Researcher: A phenylalanine on one of the target's helices lies beside a serine-rich stretch at the binding site. The target is a PqiC family protein from Tateyamaria, possibly one domain of it, and the binder is an 88-residue helical minibinder.

Target: MIRLVAATALLFLVACGSEPPTRFEAASEPTPERVRIAYKAVSIRDVSLPTYAATEEISSADLDGRLSSSGSALWADDPVRAITLDVARALREVSGARVAPDPWPYQSRPEATVDIRFEELIPDANGEYRAAGLYFVAPDDEDRVEHAHEFAFSIQYDVEAGFAALAAARAQLANMLVLDIAQTALR

Starting binder: GTRTRINFLIFLLRVAANSARRSRNASNLRRLLRNVRRNKRVARRLRARMRASGRGSRRDIAALTRLERELGRLIRQLARKIDRLERQ

Folding the sequences together gives this model.
């Protein structure tokens, strides 16, 4: 009797065998906006993310702020790395400046450092993807203005596109943030 | 793919159902109700496209049919809860 029950349980485990999770990477869209900035070389620190946004699991918030994670969908890459690289790429495209993440790879020093600290980066049950937090710009030249700014952006994601919609929305929020940083803090 | 879109709608249903159970704010629930109605239309459109194209598996079409029913139940649950809260 115990062997038959154990064999039946094992058969259910095999029959319910898990498929590997699908990984999602958003294709970056070129940023059409151009912004003249005051710096030729800009360093991007690794972005700071809340824990739920830094893990490979894709999560969503309910109306009370409680989180649910998808077991079947993951980010394609570490979110800190992916978002930091998206920010560097987007700023390079918008400004034409030399932009790289830390550690700085060139012999000449960066003229400014950008430090982005997300307090919120989450899709919700209402089809909205929210990004909020602080960013700081520290010029190397003490005669130039240091910046600290709050940001809060949201976009509607396309539910019909599936989990890929969340990856695309996260990338678009990064583009919106970069445009704001360039226009507000890097002129 | 089609299956990941179905899984996404199931995920959104789970998140919305949790919100519907826990929230006592009629305004928030009205926003949620609009979004759940939209997601039901998305599921219906996806199922229709699969039938028209002939590419949908029977399993996927059955999953979408079940999903539409569950979204319909949630819509009625939300509507009743909003009515109760607004009478207070």

Modeller: That is the target's Phe163, met by the binder's Phe8 and Phe11. Every structure and outcome here is computed, and nothing is measured. Each round is compared with the parent sequence, the best design so far, and its changes are kept only if it scores above that parent.

Researcher: We begin with binder valine 42 to glycine and arginine 45 to lysine. Val42 rests on the target's Val159 and Glu160, and Arg45 forms a salt bridge with Glu160. What happens?

Modeller: The variant scores far below the parent, with no reliable placement on the target. Glycine removes a hydrophobic side chain and tends to loosen helices, while lysine has less reach than arginine. Either could be responsible.

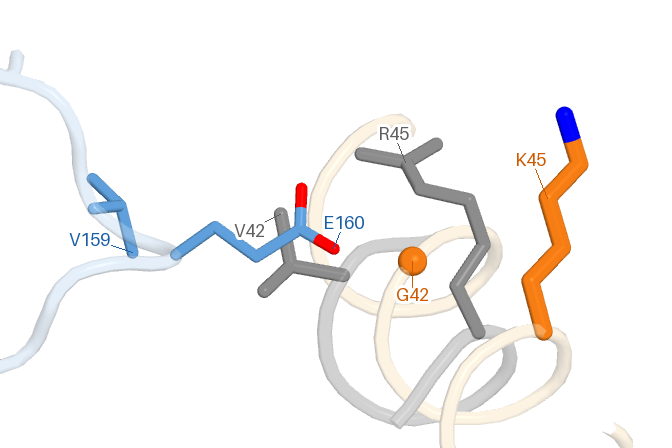
Valine 42 to glycine and arginine 45 to lysine by target Val159 and Glu160, with old side chains gray, new ones orange and target residues blue. In every panel, a dashed line is a polar contact in that particular model; some don't hold up in repeat predictions, and the text doesn't count them.

Researcher: What about phenylalanine 11 to valine with asparagine 18 to tyrosine? Phe11 lies against the target's Ser60, Ser68, Ser69, Ser70 and Phe163, while Asn18 grazes its Asp62 and Ser68.

Modeller: This pair also scores far below, and its position is uncertain. Valine probably cannot cover the surface that the ring does, though the tyrosine may contribute.

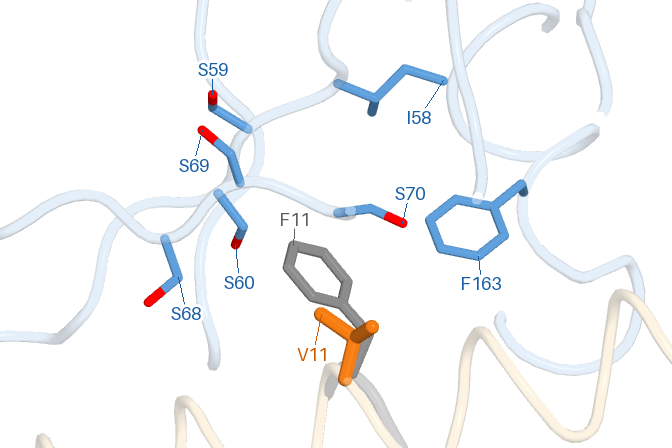
Phenylalanine 11 to valine, with target Ser60, Ser68 to Ser70 and Phe163.

Researcher: And arginine 5 to lysine with asparagine 35 to phenylalanine? Arg5 skims target residues Glu160 to Gly162. Asn35 hydrogen-bonds to the target's Ala125 backbone and touches its Asn126.

Modeller: That scores far above the parent, so both changes carry forward. Lys5 meets target Ala161, and Phe35 spreads across target Ala125, Asn126, Gly127, Tyr157 and Val159. The binder's Ser23 and Asn28 also reach target Leu63. Burying a ring plausibly outweighs the lost hydrogen bond, but this round cannot divide the credit.

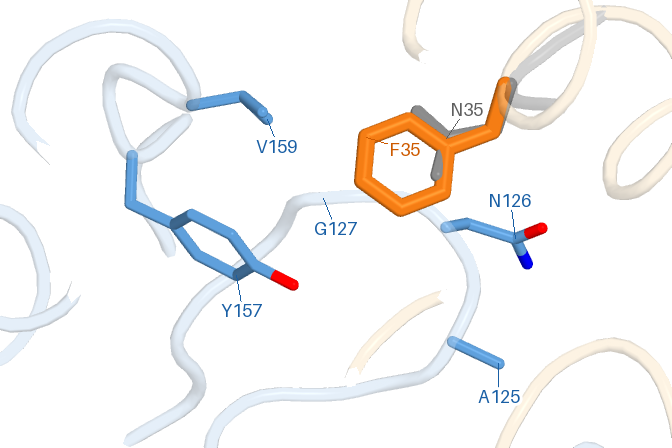
Asparagine 35 to phenylalanine, with target Ala125 to Gly127, Tyr157 and Val159.

Researcher: How does arginine 45 to glutamate fare, at the salt bridge with target Glu160?

Modeller: It scores far below. Glu45 has no lasting contact, the binder shifts, and its Lys5, Arg22 and Ser23 lose their partners. Replacing a charge attraction with a repulsion is the likely cause.

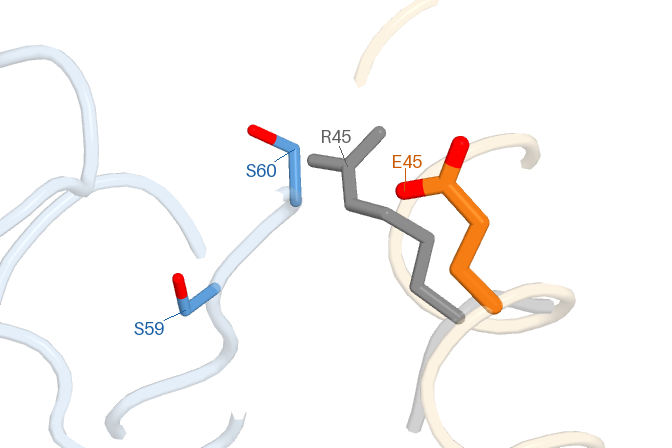
Arginine 45 to glutamate, with target Ser59 and Ser60.

Researcher: Take asparagine 7 to aspartate and arginine 14 to lysine. Asn7 touches target Ser72, and Arg14 hydrogen-bonds to the backbone of target Ser69.

Modeller: Together they score far below the parent, and no dependable arrangement emerges. Burying a new negative charge could be costly, as could altering the hydrogen-bond donor, and the two are not separated here.

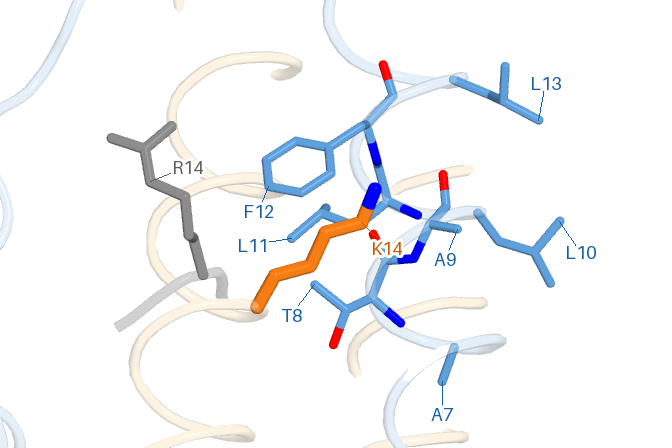
Arginine 14 to lysine, with target residues Ala7 to Leu13.

Researcher: What does arginine 31 to asparagine do? Arg31 only brushes target Asn126.

Modeller: The result scores far below, with the binder's placement unresolved. So light a contact does not explain it. Arginine's charge or its greater helix preference may matter.

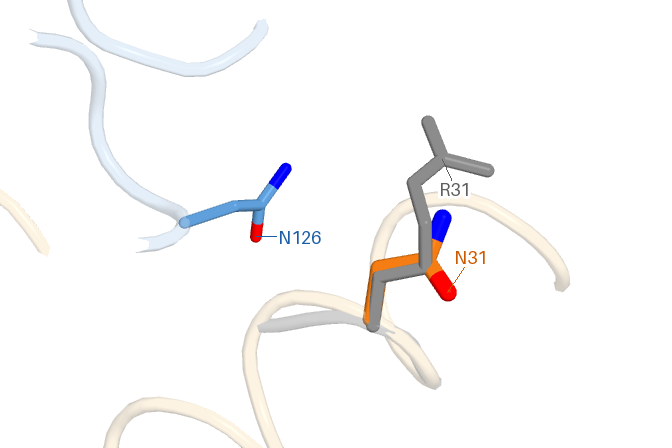
Arginine 31 to asparagine, beside target Asn126.

Researcher: Now arginine 45 to lysine with arginine 73 to tyrosine. Arg45 pairs with target Glu160, while Arg73, on the binder's third helix, has no regular partner on the target.

Modeller: They score far below the parent and give no trustworthy complex. Both lysine 45 variants fare badly, suggesting that charge alone is insufficient and that arginine's broad, forked tip matters. Each includes a second change, however.

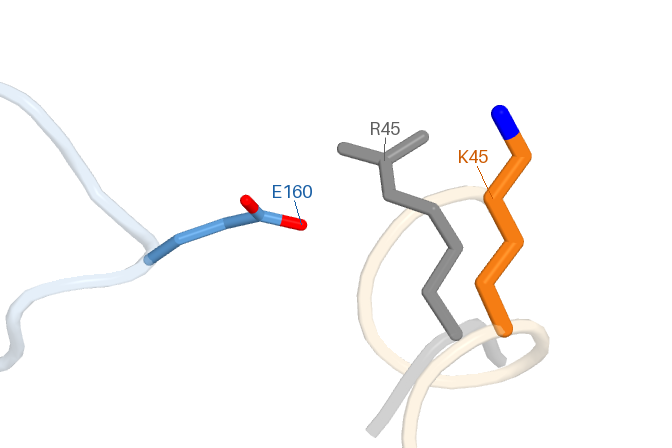
Arginine 45 to lysine, beside target Glu160.

Researcher: And leucine 29 to tyrosine with arginine 38 to lysine? Leu29 lightly touches target Leu63, and Arg38 grazes target Gln156, Tyr157 and Val159.

Modeller: The combination scores far below. Neither new side chain keeps a consistent hold on the target. Losing such faint contacts hardly accounts for the drop, so the binder's own packing may be involved.

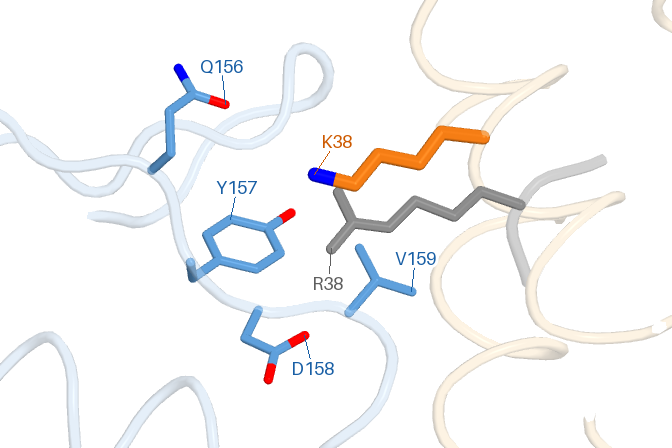
Arginine 38 to lysine, with target Gln156 to Val159.

Researcher: What of leucine 32 to methionine? Leu32 sits against target Leu63 and Ala125, and its backbone hydrogen-bonds to target Asn126.

Modeller: Methionine scores below leucine. It retains only the Ala125 contact, and binder Ser23 also leaves target Leu63. A branched side chain seems to fill this gap better than a slender, flexible one.

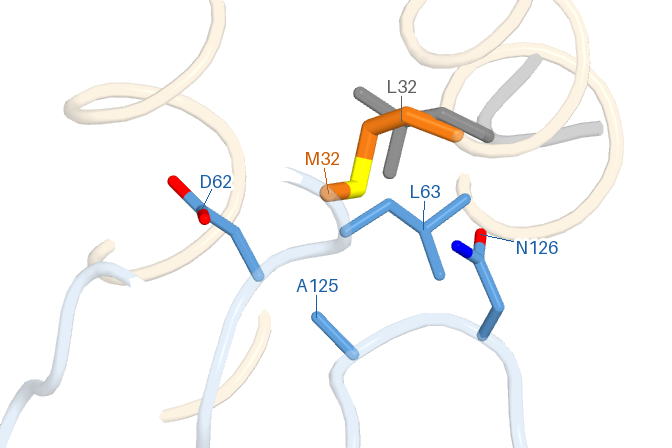
Leucine 32 to methionine, with target Asp62, Leu63, Ala125 and Asn126.

Researcher: Consider isoleucine 10 to leucine and valine 42 to isoleucine. In this comparison Ile10 touches target Leu11, and Val42 lies on target Val159 and Glu160.

Modeller: The variant scores far below the parent. The binder docks differently, with Ile42 on target Val145 and Leu10 lacking a stable partner. Position 42 may suit neither more nor less bulk than valine, though neither of its substitutions appears alone.

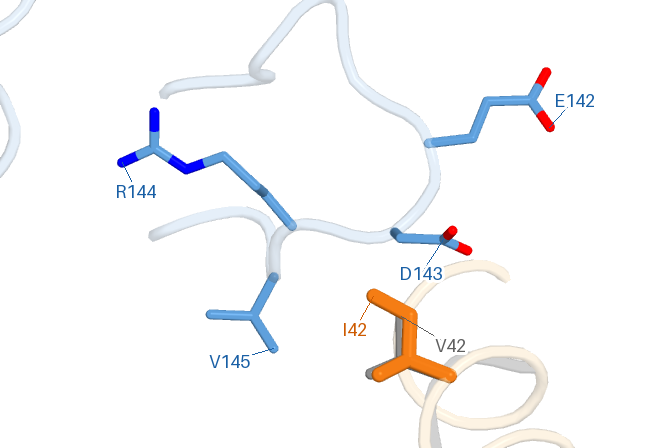
Valine 42 to isoleucine, with target Glu142 to Val145.

Researcher: How about arginine 31 to tyrosine, at that light contact with target Asn126?

Modeller: It scores far below. In a different binding arrangement, Tyr31 hydrogen-bonds to target Asp115 and leans on target Arg117 and Phe136. New contacts need not mean a better design. Both neutral replacements fare poorly, so the arginine may help favor the original orientation.

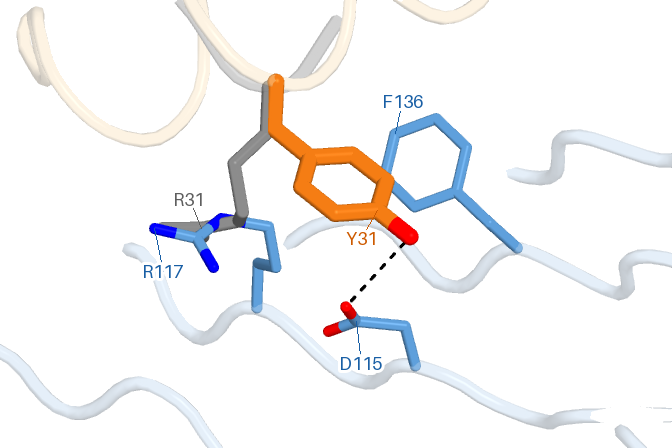
Arginine 31 to tyrosine, with target Asp115, Arg117 and Phe136.

Researcher: And lysine 5 to tyrosine, where Lys5 rests on target Ala161?

Modeller: Tyrosine scores far below lysine. It hydrogen-bonds to the target's Val159 backbone and touches its Glu160 and Gly162, and binder Thr4 and Arg22 gain contacts. But binder Phe8, Asn28 and Val42 lose target Tyr157, Leu63 and Val159, respectively. The ring probably disturbs the seating, and it removes a positive charge near Glu160.

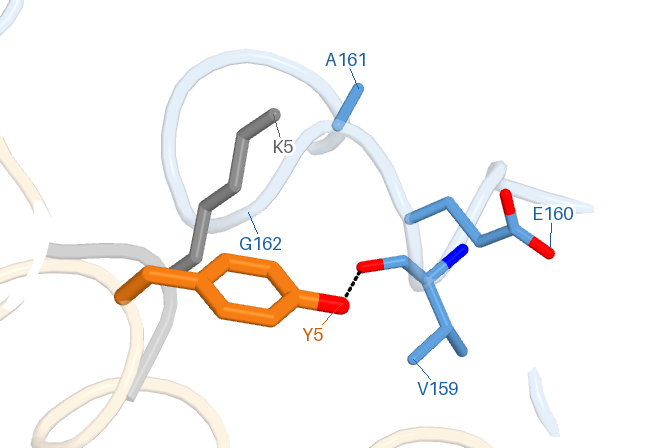
Lysine 5 to tyrosine, with target Val159 to Gly162.

Researcher: What happens with asparagine 28 to lysine? Asn28 touches target Leu63.

Modeller: This scores above the parent and is kept. Lys28 meets the same leucine, so the contacts offer no clear explanation. Its longer hydrocarbon stem may cover Leu63 better, or its charge may suit the target's neighboring Asp62 and Asp64.

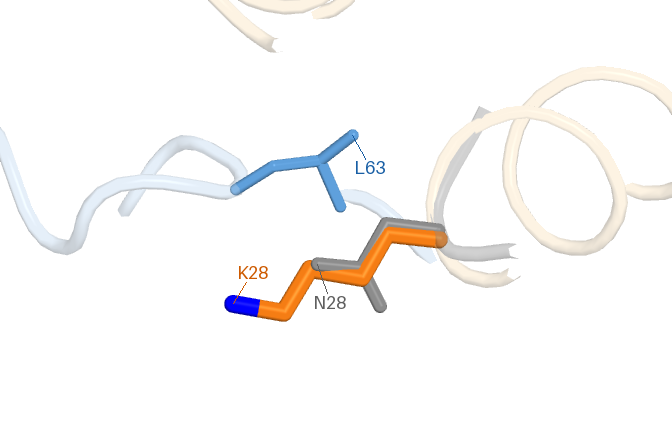
Asparagine 28 to lysine, beside target Leu63.

Researcher: Then phenylalanine 35 to leucine. Phe35 covers target Ala125, Asn126, Gly127, Tyr157 and Val159.

Modeller: Leucine scores far below, reaching only Ala125 and Asn126. Binder Arg38 picks up target Val159, but binder Phe11, Ser23 and Leu32 lose contacts. Being hydrophobic appears insufficient without the ring's reach, which supports a role for Phe35 in the earlier gain.

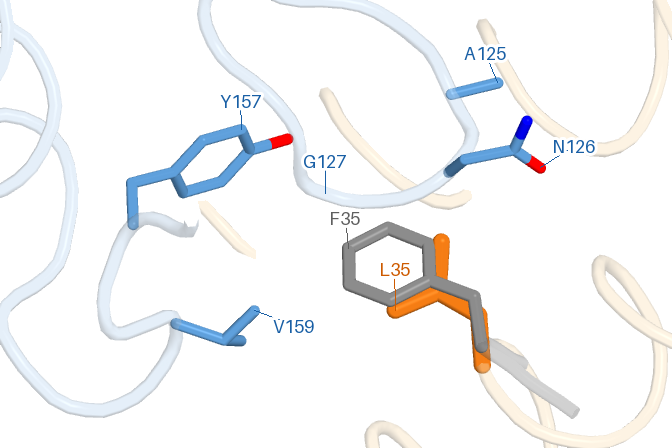
Phenylalanine 35 to leucine, with target Ala125 to Gly127, Tyr157 and Val159.

Researcher: What about asparagine 18 to glutamine with arginine 22 to tyrosine? Asn18 grazes target Ser68. Arg22 forms a salt bridge with target Asp62, yet lies against the like-charged target Arg66.

Modeller: The pair scores about level with the parent, which stays. Gln18 hydrogen-bonds to Asp62 and touches Arg66, while Tyr22 keeps the Arg66 contact without the repulsion. The Asp62 salt bridge goes, as does one between binder Arg49 and target Glu160, so gains and losses may cancel.

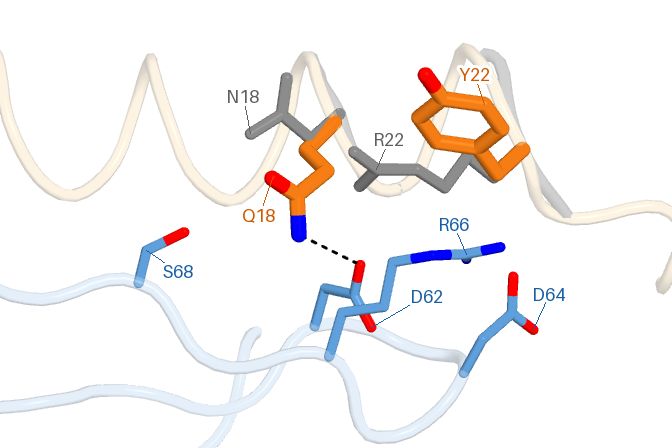
Arginine 22 to tyrosine and asparagine 18 to glutamine, with target Asp62, Asp64, Arg66 and Ser68.

Researcher: And phenylalanine 35 to tyrosine, on the patch spanning target Ala125 to Gly127, Tyr157 and Val159?

Modeller: It scores far below the parent. Tyr35 keeps all those partners except Tyr157, too small a difference to explain much. The added hydroxyl may crowd the site or be buried without a hydrogen-bond partner.

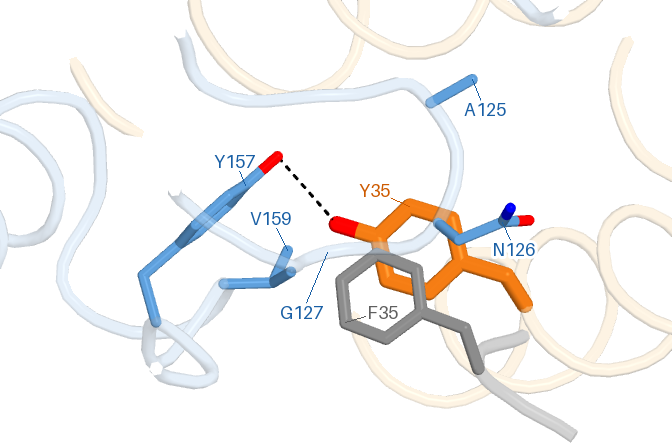
Phenylalanine 35 to tyrosine, with target Ala125 to Gly127, Tyr157 and Val159.

Researcher: How do threonine 4 to aspartate and serine 23 to asparagine fare? Thr4 sits on target Thr22 and Phe24, and Ser23, in a binder loop, touches target Leu63.

Modeller: They score above the parent, and both carry forward. The old contacts remain, while Asp4 adds a hydrogen bond to target Thr22 and Asn23 adds one to target Asp64. Either bond may help, even though binder Arg49 loses its salt bridge to target Glu160.

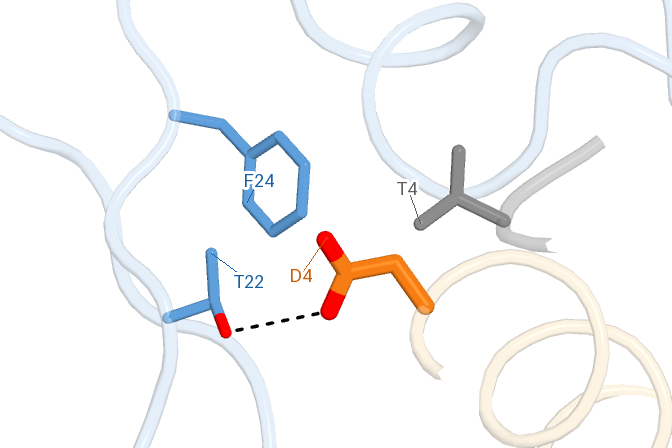
Threonine 4 to aspartate, with target Thr22 and Phe24.

Researcher: What about isoleucine 10 to methionine with arginine 14 to glutamine? Ile10 has no persistent contact here, and Arg14 hydrogen-bonds to the target's Ser69 backbone.

Modeller: This scores roughly even with the parent and is not kept. Met10 finds no lasting partner, and Gln14 merely skims target Ser68. The hydrogen bond therefore looks dispensable, casting suspicion on aspartate 7 in the earlier pairing with lysine 14, without proving it.

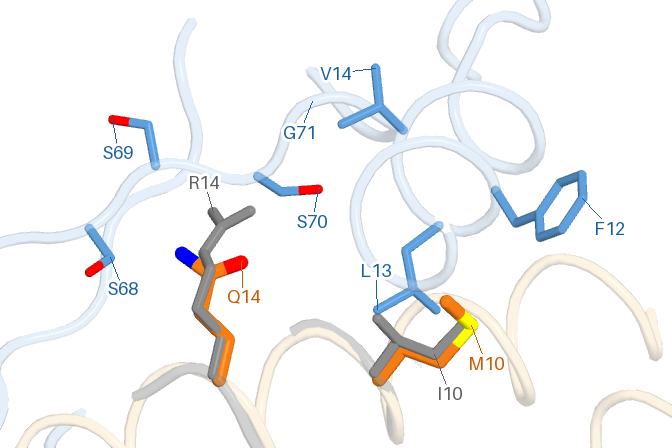
Arginine 14 to glutamine and isoleucine 10 to methionine, with target Phe12 to Val14 and Ser68 to Gly71.

Researcher: Which design is best overall?

Modeller: The one carrying Asp4, Lys5, Asn23, Lys28 and Phe35. It scores far above the start, with a confidently predicted interface.

Final binder: GTRDKINFLIFLLRVAANSARRNRNASKLRRLLRFVRRNKRVARRLRARMRASGRGSRRDIAALTRLERELGRLIRQLARKIDRLERQ

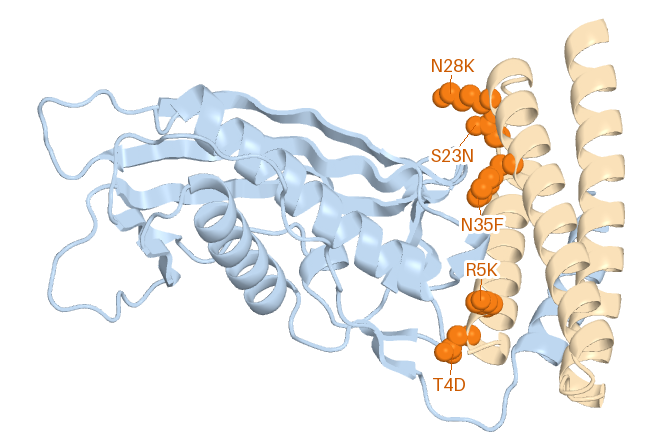
The final complex, with the target pale blue, the binder pale orange and side chains that differ from the start as orange spheres.

Researcher: So what does this target want from a binder?

Modeller: The predictions favor a hydrophobic core spread over two binder helices. Phe8 and Phe11 meet the target's Phe163, Leu12 and Val42 meet its Val159, and Leu32 spans its Leu63 and Ala125. Position 35 gives the clearest preference, with phenylalanine scoring far above both leucine and tyrosine.

Around that core, they favor binder Arg45 facing target Glu160, arginine at 31, lysine at 28 beside target Leu63, and lysine over tyrosine at 5. Hydrogen-bonding side chains at 4 and 23 look useful, on evidence from the pair alone. Binder positions 10, 14, 18 and 22 tolerate some substitutions.

The changes to avoid are a negative charge at 45, a neutral replacement at 31 and methionine at 32. Shrinking Phe11, resizing Val42 and putting lysine at 45 also look risky, although that evidence comes only from paired changes.